# A Two-Helix Minibinder Against a DUF4376 Protein

A bulky tryptophan marks one side of the binding site on our target, a DUF4376 domain-containing protein from Chromobacteriaceae (the sequence may cover just one domain). Opposite it sits a 64-residue minibinder. All structures and binding effects here are computed, and none has been measured.

Target sequence: MWIKDGKKIFDTGFTHQDVTYPPGWIALASDEERAAVGISYRPDPARPDPRLGTVEEKEDGSYTLTPYPLGQVIAQQIERIDARAEAIYRRWTRFEAEYRARAAAAQAFKDAGYKGDPGIYVTSFATPTGITLRAATDLILSQALALQVAQDRLAGLRMRKYEVARLTAAEEALAVTDAICAEMDTVEREID

Starting binder: MSKEELEELLDELYPELARAAFKIFRMIDEGADPEELKRAAKEFERTFDAIDEVYEELEELKES

Computed backbone of the complex, before any changes:
């Protein structure tokens, strides 16, 4: 960002000692020409994370942060963890009982050596897909195993909210929660 | 292929198999067209067969 007289300035035209400079002049000027009109370059400051508090920009382009109470930050992170887990679970809960019954029937059929009557759950799945009873059984079990692994991992990740509940620093609560949610995002991709 | 290359291929195929199975379950839940469902089931079968071929090759390496 450009600084003139201790204030952030944009390259949109300015006046210095009764001389008017056009838009774009600052970018085209040399370092010596900028210095002659009191303009210097400063790297853009990092914006504080607005999850930590109220962020205000000062006239010099710097930021101030007024922190939220620690208990408020922690409660928001615990809610983030529960809400993220719920969003992932919800994609697969509508027919969860049907999936479990179908997986149980498929397992029984596999254990019998793919012989006999596998029952309605396997046969009704195979018909619209146009594959064999054995292929349908293996498909059903592949999905059931991957879903169970994902749900077990998601449940473990959600319980880590109690690690966040014990933290005494807001920045650490954000960092731990961000990591937990990133692992949940990985789980979601495996079952998407 | 070497043993290591075959094992690396399995690490790619198993996630693909799982994604194909989840796609079919999602398609059924959403009432997908039967012909699309059959094509997705064929994709699953191809991945499943590829895994079987890798295991056959791994078994052959044990015998050599």
């Amino acid at each position: 960002m450009w600084i003139k007289d201790g204030k952030k300035i944009f390259d949109t035209g300015f006046t210095h000692q009764d001389v008017t400079y056009p838009p774009g002049w600052i970018a085209l000027a040399s370092d010596e020409e900028r210095a002659a009109v009191g303009i210097s370059y400063r790297p853009d400051p990092a914006r504080p994370d607005p999850r930590l508090g109220t962020v205000e920009e000062k006239e010099d382009g710097s930021y101030t942060l007024t922190p939220y109470p620690l208990g408020q930050v922690i409660a928001q992170q615990i809610e983030r963890i529960d809400a993220r887990a719920e969003a992932i679970y919800r994609r697969w809960t509508r027919f969860e009982a049907e999936y479990r019954a179908r997986a149980a029937a498929a397992q029984a059929f596999k254990d019998a050596g793919y012989k006999g009557d596998p029952g309605i759950y396997v046969t009704s799945f195979a018909t619209p897909t146009g594959i064999t009873l054995r292929a349908a059984t293996d498909l059903i079990l592949s999905q059931a195993l991957a879903l169970q692994v994902a749900q077990d991992r998601l449940a473990g990740l959600r319980m880590r909210k109690y690690e966040v509940a014990r933290l005494t620093a807001a920045e650490e609560a954000l960092a731990v929660t961000d990591a937990i949610c990133a692992e949940m995002d990985t789980v979601e991709r495996e079952i998407d | 292929m070497s043993k290591e290359e075959l094992e690396e291929l399995l690490d790619e195929l198993y996630p693909e198999l799982a994604r194909a199975a989840f796609k079919i379950f999602r398609m059924i839940d959403e009432g997908a067209d039967p012909e699309e469902l059959k094509r997705a089931a064929k994709e699953f079968e191809r991945t499943f067969d590829a895994i079987d071929e890798v295991y056959e090759e791994l078994e052959e390496l044990k015998e050599s």

Every edit is to the binder. Each mutant is built on the running best, initially the starting binder, and compared with it.

## The aromatic patch and the second helix

Is the interaction with the target likely to be reinforced by Ala18→Gly/Phe25→Val? In the first helix, Ala18 grazes the target's Ala146, while Phe25 lies against its Trp92, Tyr99, Phe125, Leu139, Ile140 and Gln143.

Prediction: Yes, likely reinforced, and both edits are carried forward. Gly18 skims the target's Ser142 and Ala146, and Val25 keeps Tyr99, Phe125 and Gln143. The binder's Ala21 gains Ser142, though its Phe22 loses Gln143 and Ala146. Smaller side chains may let the helix settle differently, but neither edit can be credited alone.

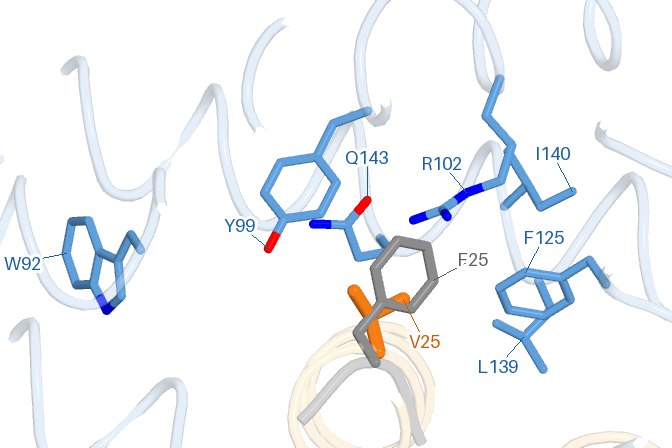
Phe25→Val near the target's Trp92, Tyr99, Phe125 and Gln143, with the old side chain gray, the new one orange and target residues blue. Dashes in these pictures mark polar contacts in a single prediction; some don't hold up in repeat predictions, and the text doesn't count them.

In which direction does Leu37→Ile shift affinity? Leu37, in the second helix, rests on the target's Pro128 and Thr129.

Prediction: Neither direction; affinity is likely unchanged, so Leu37 stays. Ile37 only brushes Thr129, but the binder's Lys38 now meets that residue, which may compensate.

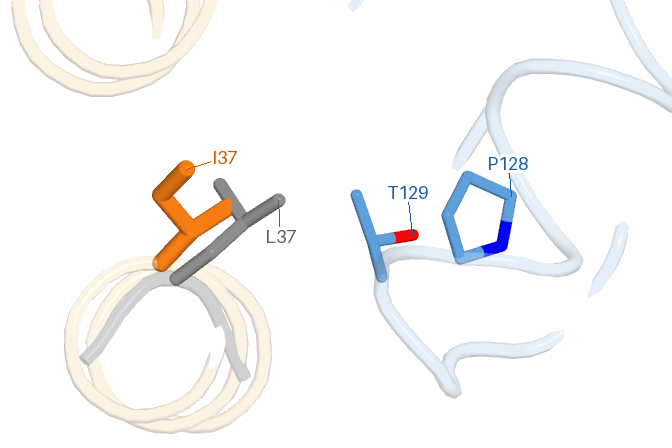
Leu37→Ile beside the target's Pro128 and Thr129.

What does Leu37→Phe do to binding? An aromatic ring replaces the leucine touching the target's Pro128 and Thr129.

Prediction: It is expected to impair binding severely, and is dropped. The mutant cannot be placed reliably on the target, so there are no contacts to interpret. A rigid ring may be harder to accommodate than leucine or isoleucine.

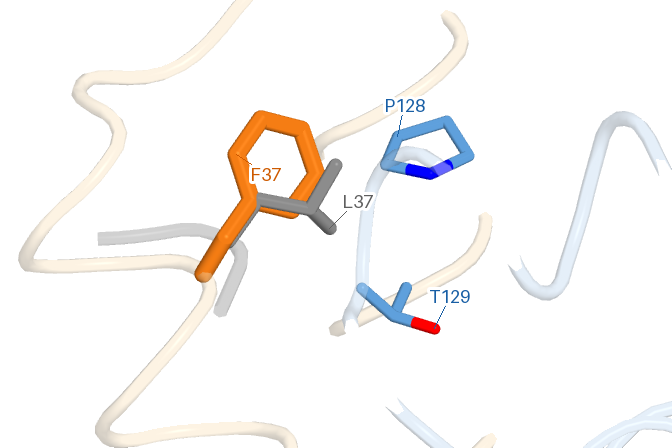
Leu37→Phe with the target's Pro128 and Thr129.

Does Val54→Ala give the target a stronger partner than the running best? Val54, farther along the second helix, has no lasting contact with the target.

Prediction: No, an equivalent one in the model, and Val54 stays. Alanine also remains clear of the target, which probably explains the indifference. The binder's Glu45 gains a hydrogen bond to the backbone of the target's Thr132, without evident benefit.

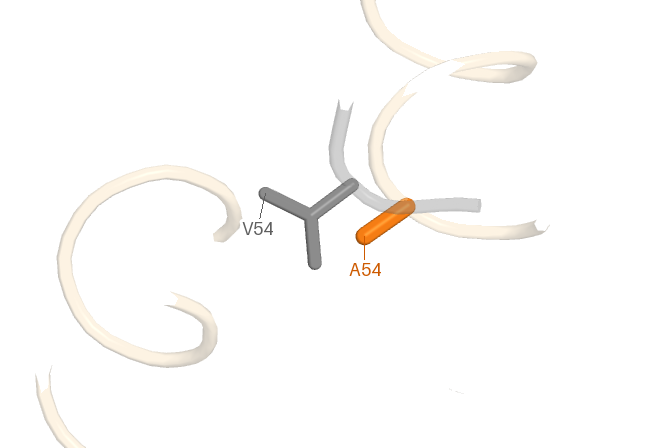
Val54→Ala, with no target residue near enough to draw.

Is the interaction likely to be reinforced by Lys42→His? Lys42, in the second helix, hydrogen-bonds to the backbone of the target's Gly130.

Prediction: No, likely left as is, so Lys42 remains. Histidine gives up the bond and merely skims the target's Thr129, Gly130 and Ile131. Water can presumably satisfy that backbone about as well.

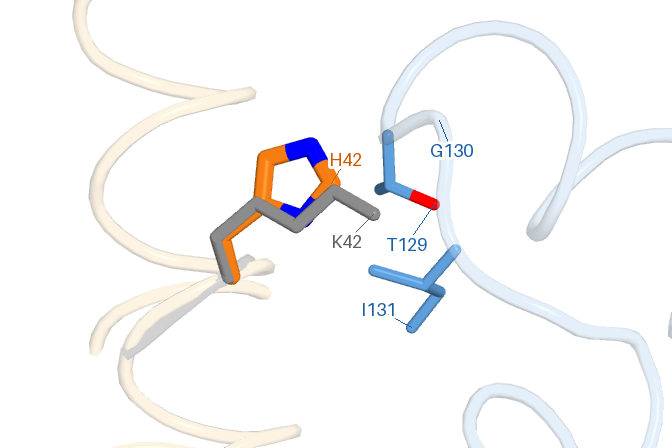
Lys42→His near the target's Thr129, Gly130 and Ile131.

## The Trp92 and Asp138 sides of the site

Which way does Phe22→Ile move affinity? In the running best, this first-helix ring touches the target's Trp92, Leu147 and Ile191.

Prediction: Upward; affinity likely rises, and Ile22 joins the running best. It keeps the target's Ile191 and trades Trp92 and Leu147 for Gln143 and Ala146. Elsewhere, the binder's Glu45 bonds to the backbone of the target's Thr132, while Asp29 loses a backbone hydrogen bond with the target's Arg94. A compact hydrophobic group may nestle against this target helix better than a ring.

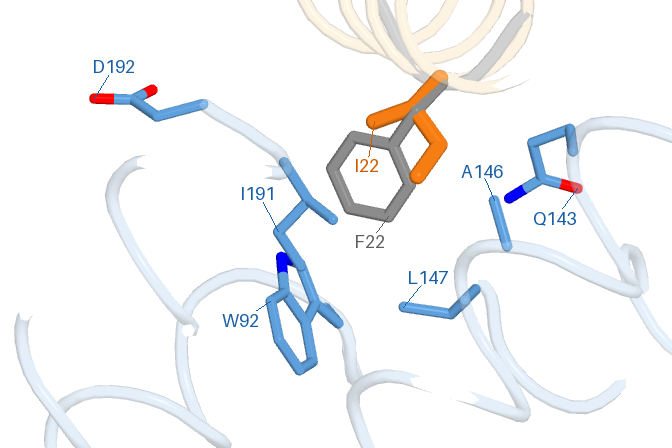
Phe22→Ile among the target's Trp92, Gln143, Ala146, Leu147 and Ile191.

How does Phe48→Asp affect binding? Phe48, in the second helix, lies across the target's Arg134, Ala135 and Asp138.

Prediction: It is expected to enhance binding, and Asp48 is carried forward. The new residue touches only the target's Asp138, bringing like charges together, so the contacts do not explain the gain. Perhaps a large oily ring is ill suited to this charged surface.

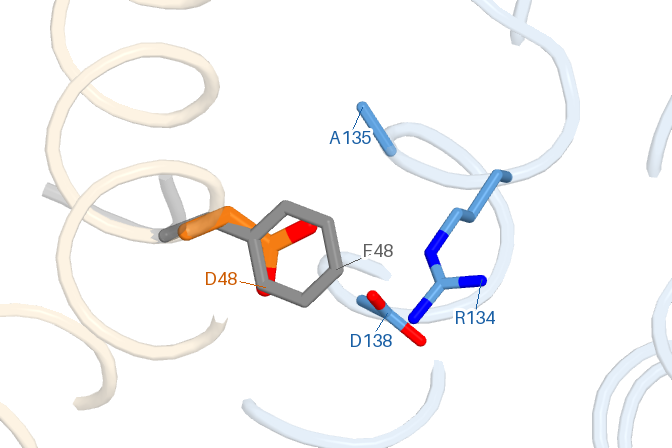
Phe48→Asp facing the target's Arg134, Ala135 and Asp138.

## Along the stretch from Pro128 to Thr132

Would Ile24→Val/Leu37→Phe give the target a stronger partner? Ile24, in the first helix, touches the target's Leu139, and Leu37 still meets its Pro128 and Thr129.

Prediction: No, a weaker one in the model, and neither edit is kept. Both new residues retain their predecessors' contacts, while the binder's Asp29 loses its packing against the target's Tyr99. The earlier result casts suspicion on Phe37, but this pair cannot separate the causes.

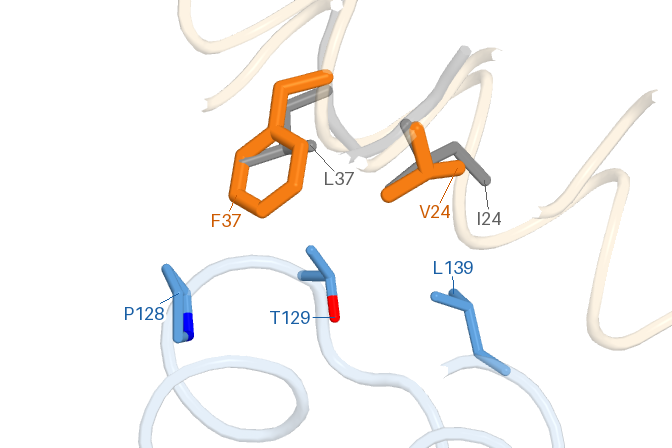
Ile24→Val/Leu37→Phe with the target's Pro128, Thr129 and Leu139.

Is Lys42→Gln likely to reinforce the interaction? In the running best, Lys42 now only grazes the target's Gly130 and Ile131.

Prediction: No, likely left as is, and the edit is set aside. Gln42 just reaches Ile131. With lysine, histidine and glutamine faring alike, the position seems peripheral.

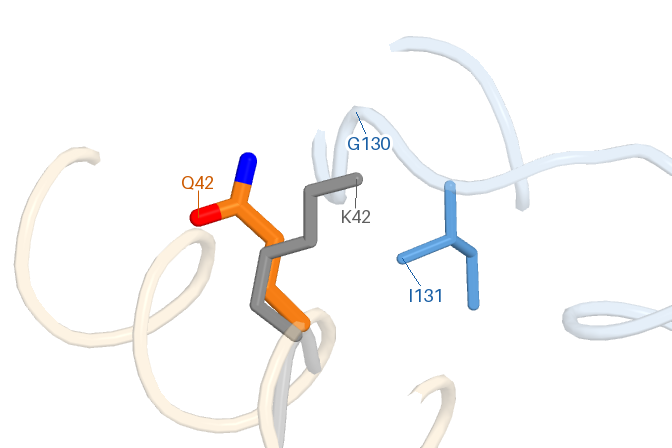
Lys42→Gln next to the target's Gly130 and Ile131.

In which direction does Glu45→Ala shift affinity? Glu45, in the second helix, lies against the target's Ile131 and Ala135 and hydrogen-bonds to both the backbone and side chain of Thr132.

Prediction: Neither; affinity is likely unchanged, and Glu45 stays. Alanine loses the bonds and only brushes Ile131 and Ala135. Those bonds may do little more than repay the cost of stripping water from glutamate, and alanine suits a helix well.

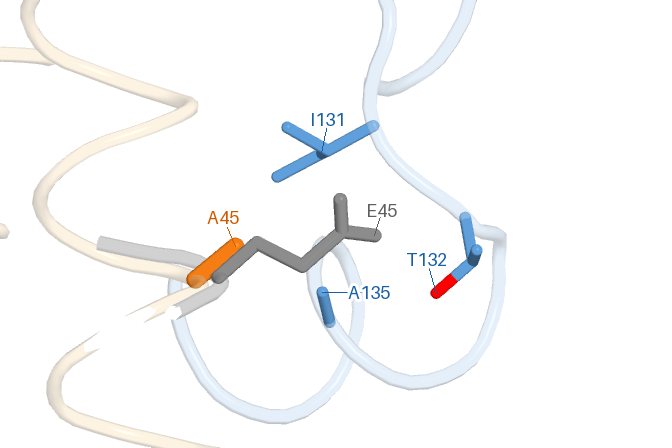
Glu45→Ala near the target's Ile131, Thr132 and Ala135.

What does Leu37→Phe alone do to binding, now that the binder carries Ile22 and Asp48? The leucine's partners remain the target's Pro128 and Thr129.

Prediction: It is expected to impair binding, so Leu37 stays. Phe37 meets both partners, and the binder's Lys42 moves against the target's Gly130, so the contacts offer no clear cause. Still, the ring suffices for a loss without Val24, possibly because its bulk strains the fit.

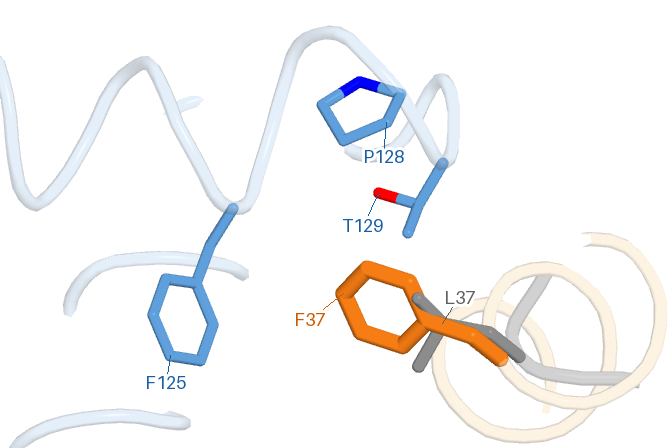
Leu37→Phe near the target's Phe125, Pro128 and Thr129.

## Polar partners: Asp138, Tyr99 and Arg134

Does Asp48→Asn give the target a stronger partner? Asp48 sits against the target's Asp138, which is also negatively charged.

Prediction: No, an equivalent one in the model, so Asp48 remains. Asparagine keeps the contact and replaces the like-charge pairing with a hydrogen bond. The tie suggests that being small and polar matters more here than charge.

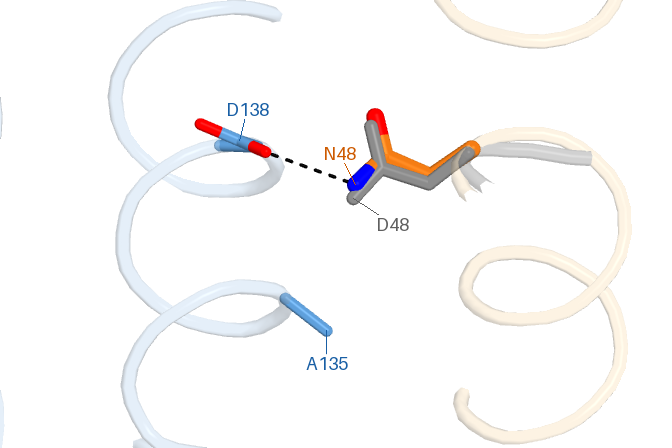
Asp48→Asn beside the target's Ala135 and Asp138.

Is the interaction likely to be reinforced by Asp29→Ile/Asp48→His? Asp29, in the first helix, touches the target's Phe95 and Tyr99 and hydrogen-bonds to the tyrosine. Asp48 adjoins the target's Asp138.

Prediction: No, likely undermined badly, and both edits are discarded. No dependable bound arrangement emerges. Isoleucine cannot make the bond to Tyr99, and histidine returns a ring to position 48; either or both could be responsible.

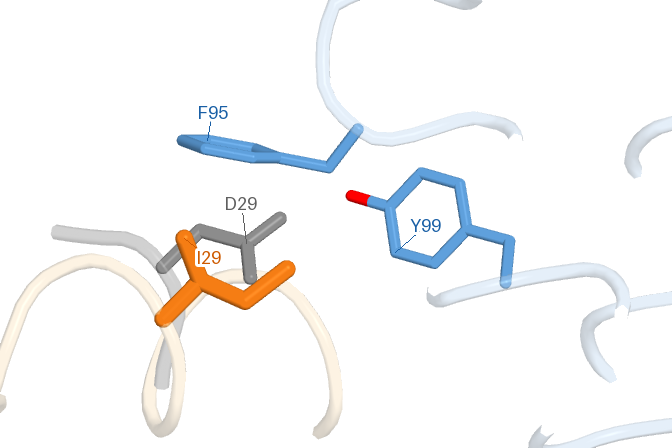
Asp29→Ile with the target's Phe95 and Tyr99.

Which way does Asp52→Val move affinity? Asp52, in the second helix, forms a salt bridge with the target's Arg134.

Prediction: Neither way; affinity likely holds steady, and Asp52 stays. Valine leans against Arg134 instead. Salt bridges at an interface's edge often contribute little, and nonpolar contact may make up the difference.

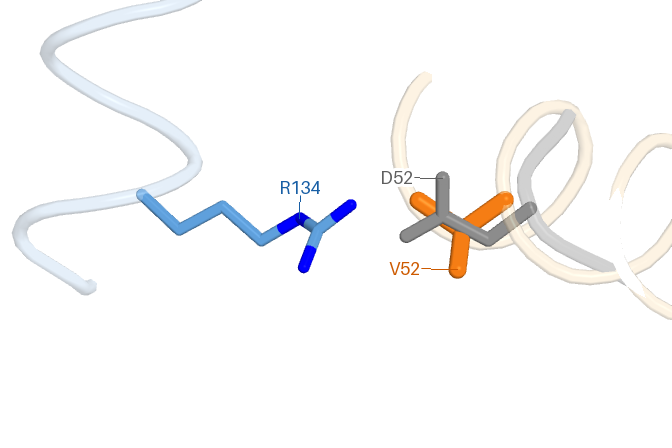
Asp52→Val beside the target's Arg134.

## Around Leu139 and Ser142

What does Leu17→Ile/Ala21→Phe do to binding? In the first helix, Leu17 grazes the target's Ser142, and Ala21 sits snugly against its Leu139, Ser142 and Gln143.

Prediction: It is expected to impair binding severely, and neither edit is kept. The model finds no trustworthy placement for this mutant. A ring in alanine's small space could push the helices apart, although Ile17 may contribute too.

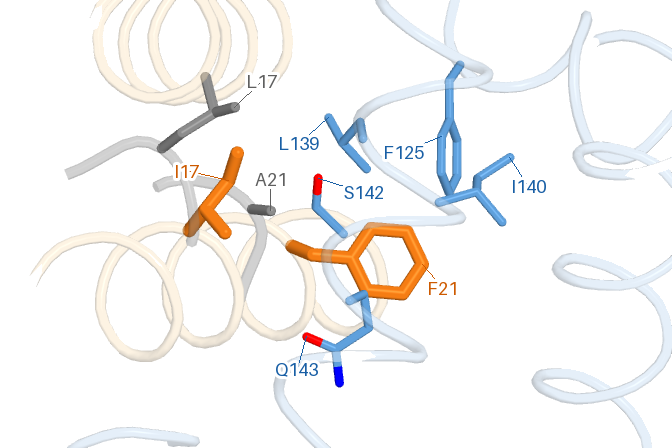
Leu17→Ile/Ala21→Phe near the target's Leu139, Ser142 and Gln143.

Does Phe44→Tyr offer the target a stronger partner than the running best? Phe44, in the second helix, rests on the target's Asp138, Leu139 and Ser142.

Prediction: No, a far weaker one in the model, so Phe44 stays. Tyr44 still touches Leu139 and hydrogen-bonds to its backbone and to Ser142. However, the binder's Ile24 loses the target's Leu139, and its Leu37 loses Pro128 and Thr129. Accommodating the hydroxyl seems to shift the binder, costing more than the new bonds return.

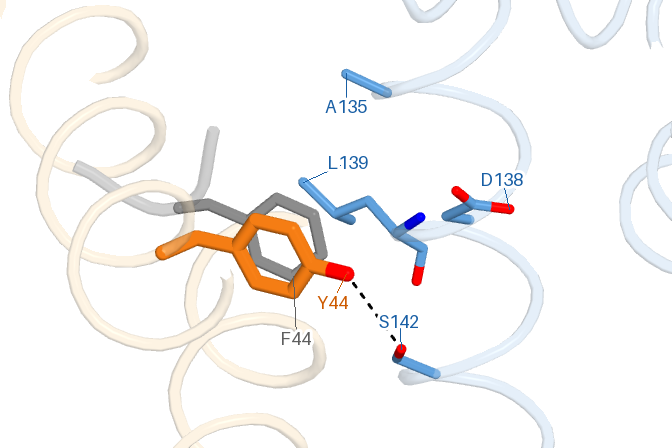
Phe44→Tyr against the target's Asp138, Leu139 and Ser142.

Is Ile24→Val/Lys62→Arg likely to reinforce the interaction? Ile24 touches the target's Leu139, while Lys62, near the binder's C-terminus, has no persistent target contact.

Prediction: No, likely left as is, and the running best stands. Val24 keeps the target's Leu139 and also meets Phe125, while Arg62 stays away from the interface. Either branched hydrophobic residue appears adequate at position 24.

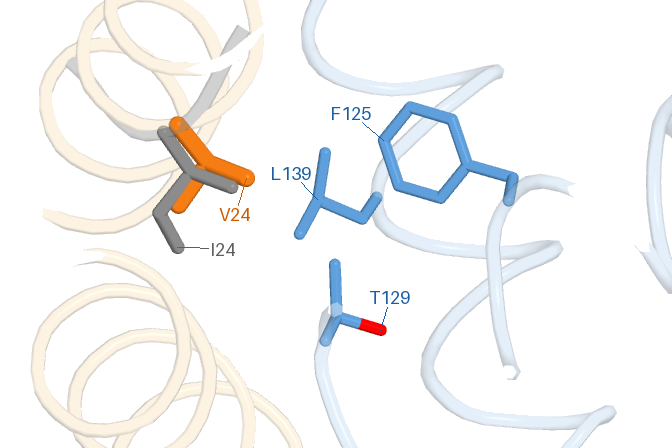
Ile24→Val near the target's Phe125, Thr129 and Leu139.

## The interface as a whole

The best design overall carries Ala18→Gly/Phe22→Ile/Phe25→Val/Phe48→Asp. It is predicted to bind far better than the starting binder, with a confidently modelled interface.

Final binder: MSKEELEELLDELYPELGRAAIKIVRMIDEGADPEELKRAAKEFERTDDAIDEVYEELEELKES

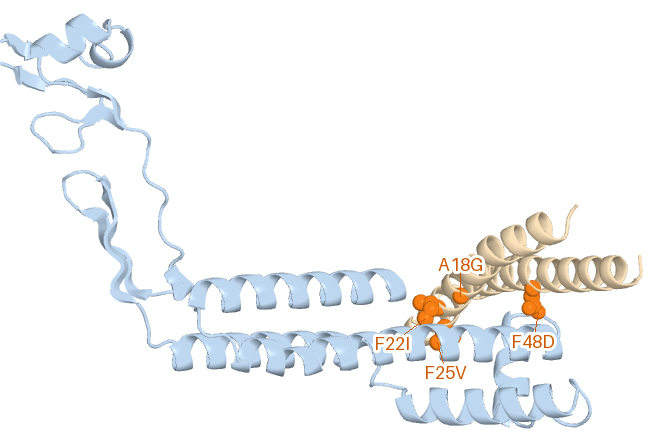
The final complex, with the target pale blue, the binder pale orange and side chains that differ from the start as orange spheres.

The predictions favor compact nonpolar side chains along the binder's first helix. Ala21 fits against the target's Leu139, Ser142 and Gln143, and Ile22 lies by Trp92, Ala146 and Ile191 in the final model. Val25, adopted together with Gly18, meets the target's Tyr99, Phe125 and Gln143, flanked by the binder's Ile24 and Ile28. Asp29 supplies a hydrogen bond to the target's Tyr99, though its value is not tested alone.

On the second helix, they favor leucine or isoleucine at 37, phenylalanine at 44 against the target's Leu139, and a small polar residue at 48 opposite Asp138. Positions 42, 45, 52 and 54 tolerate the replacements tried, even when a hydrogen bond or salt bridge is lost.

They disfavor phenylalanine at 22, 37 and 48, tyrosine at 44, and the pairs Ile17/Phe21 and Ile29/His48. On this target, a close fit appears to count for more than added bulk or extra hydrogen bonds.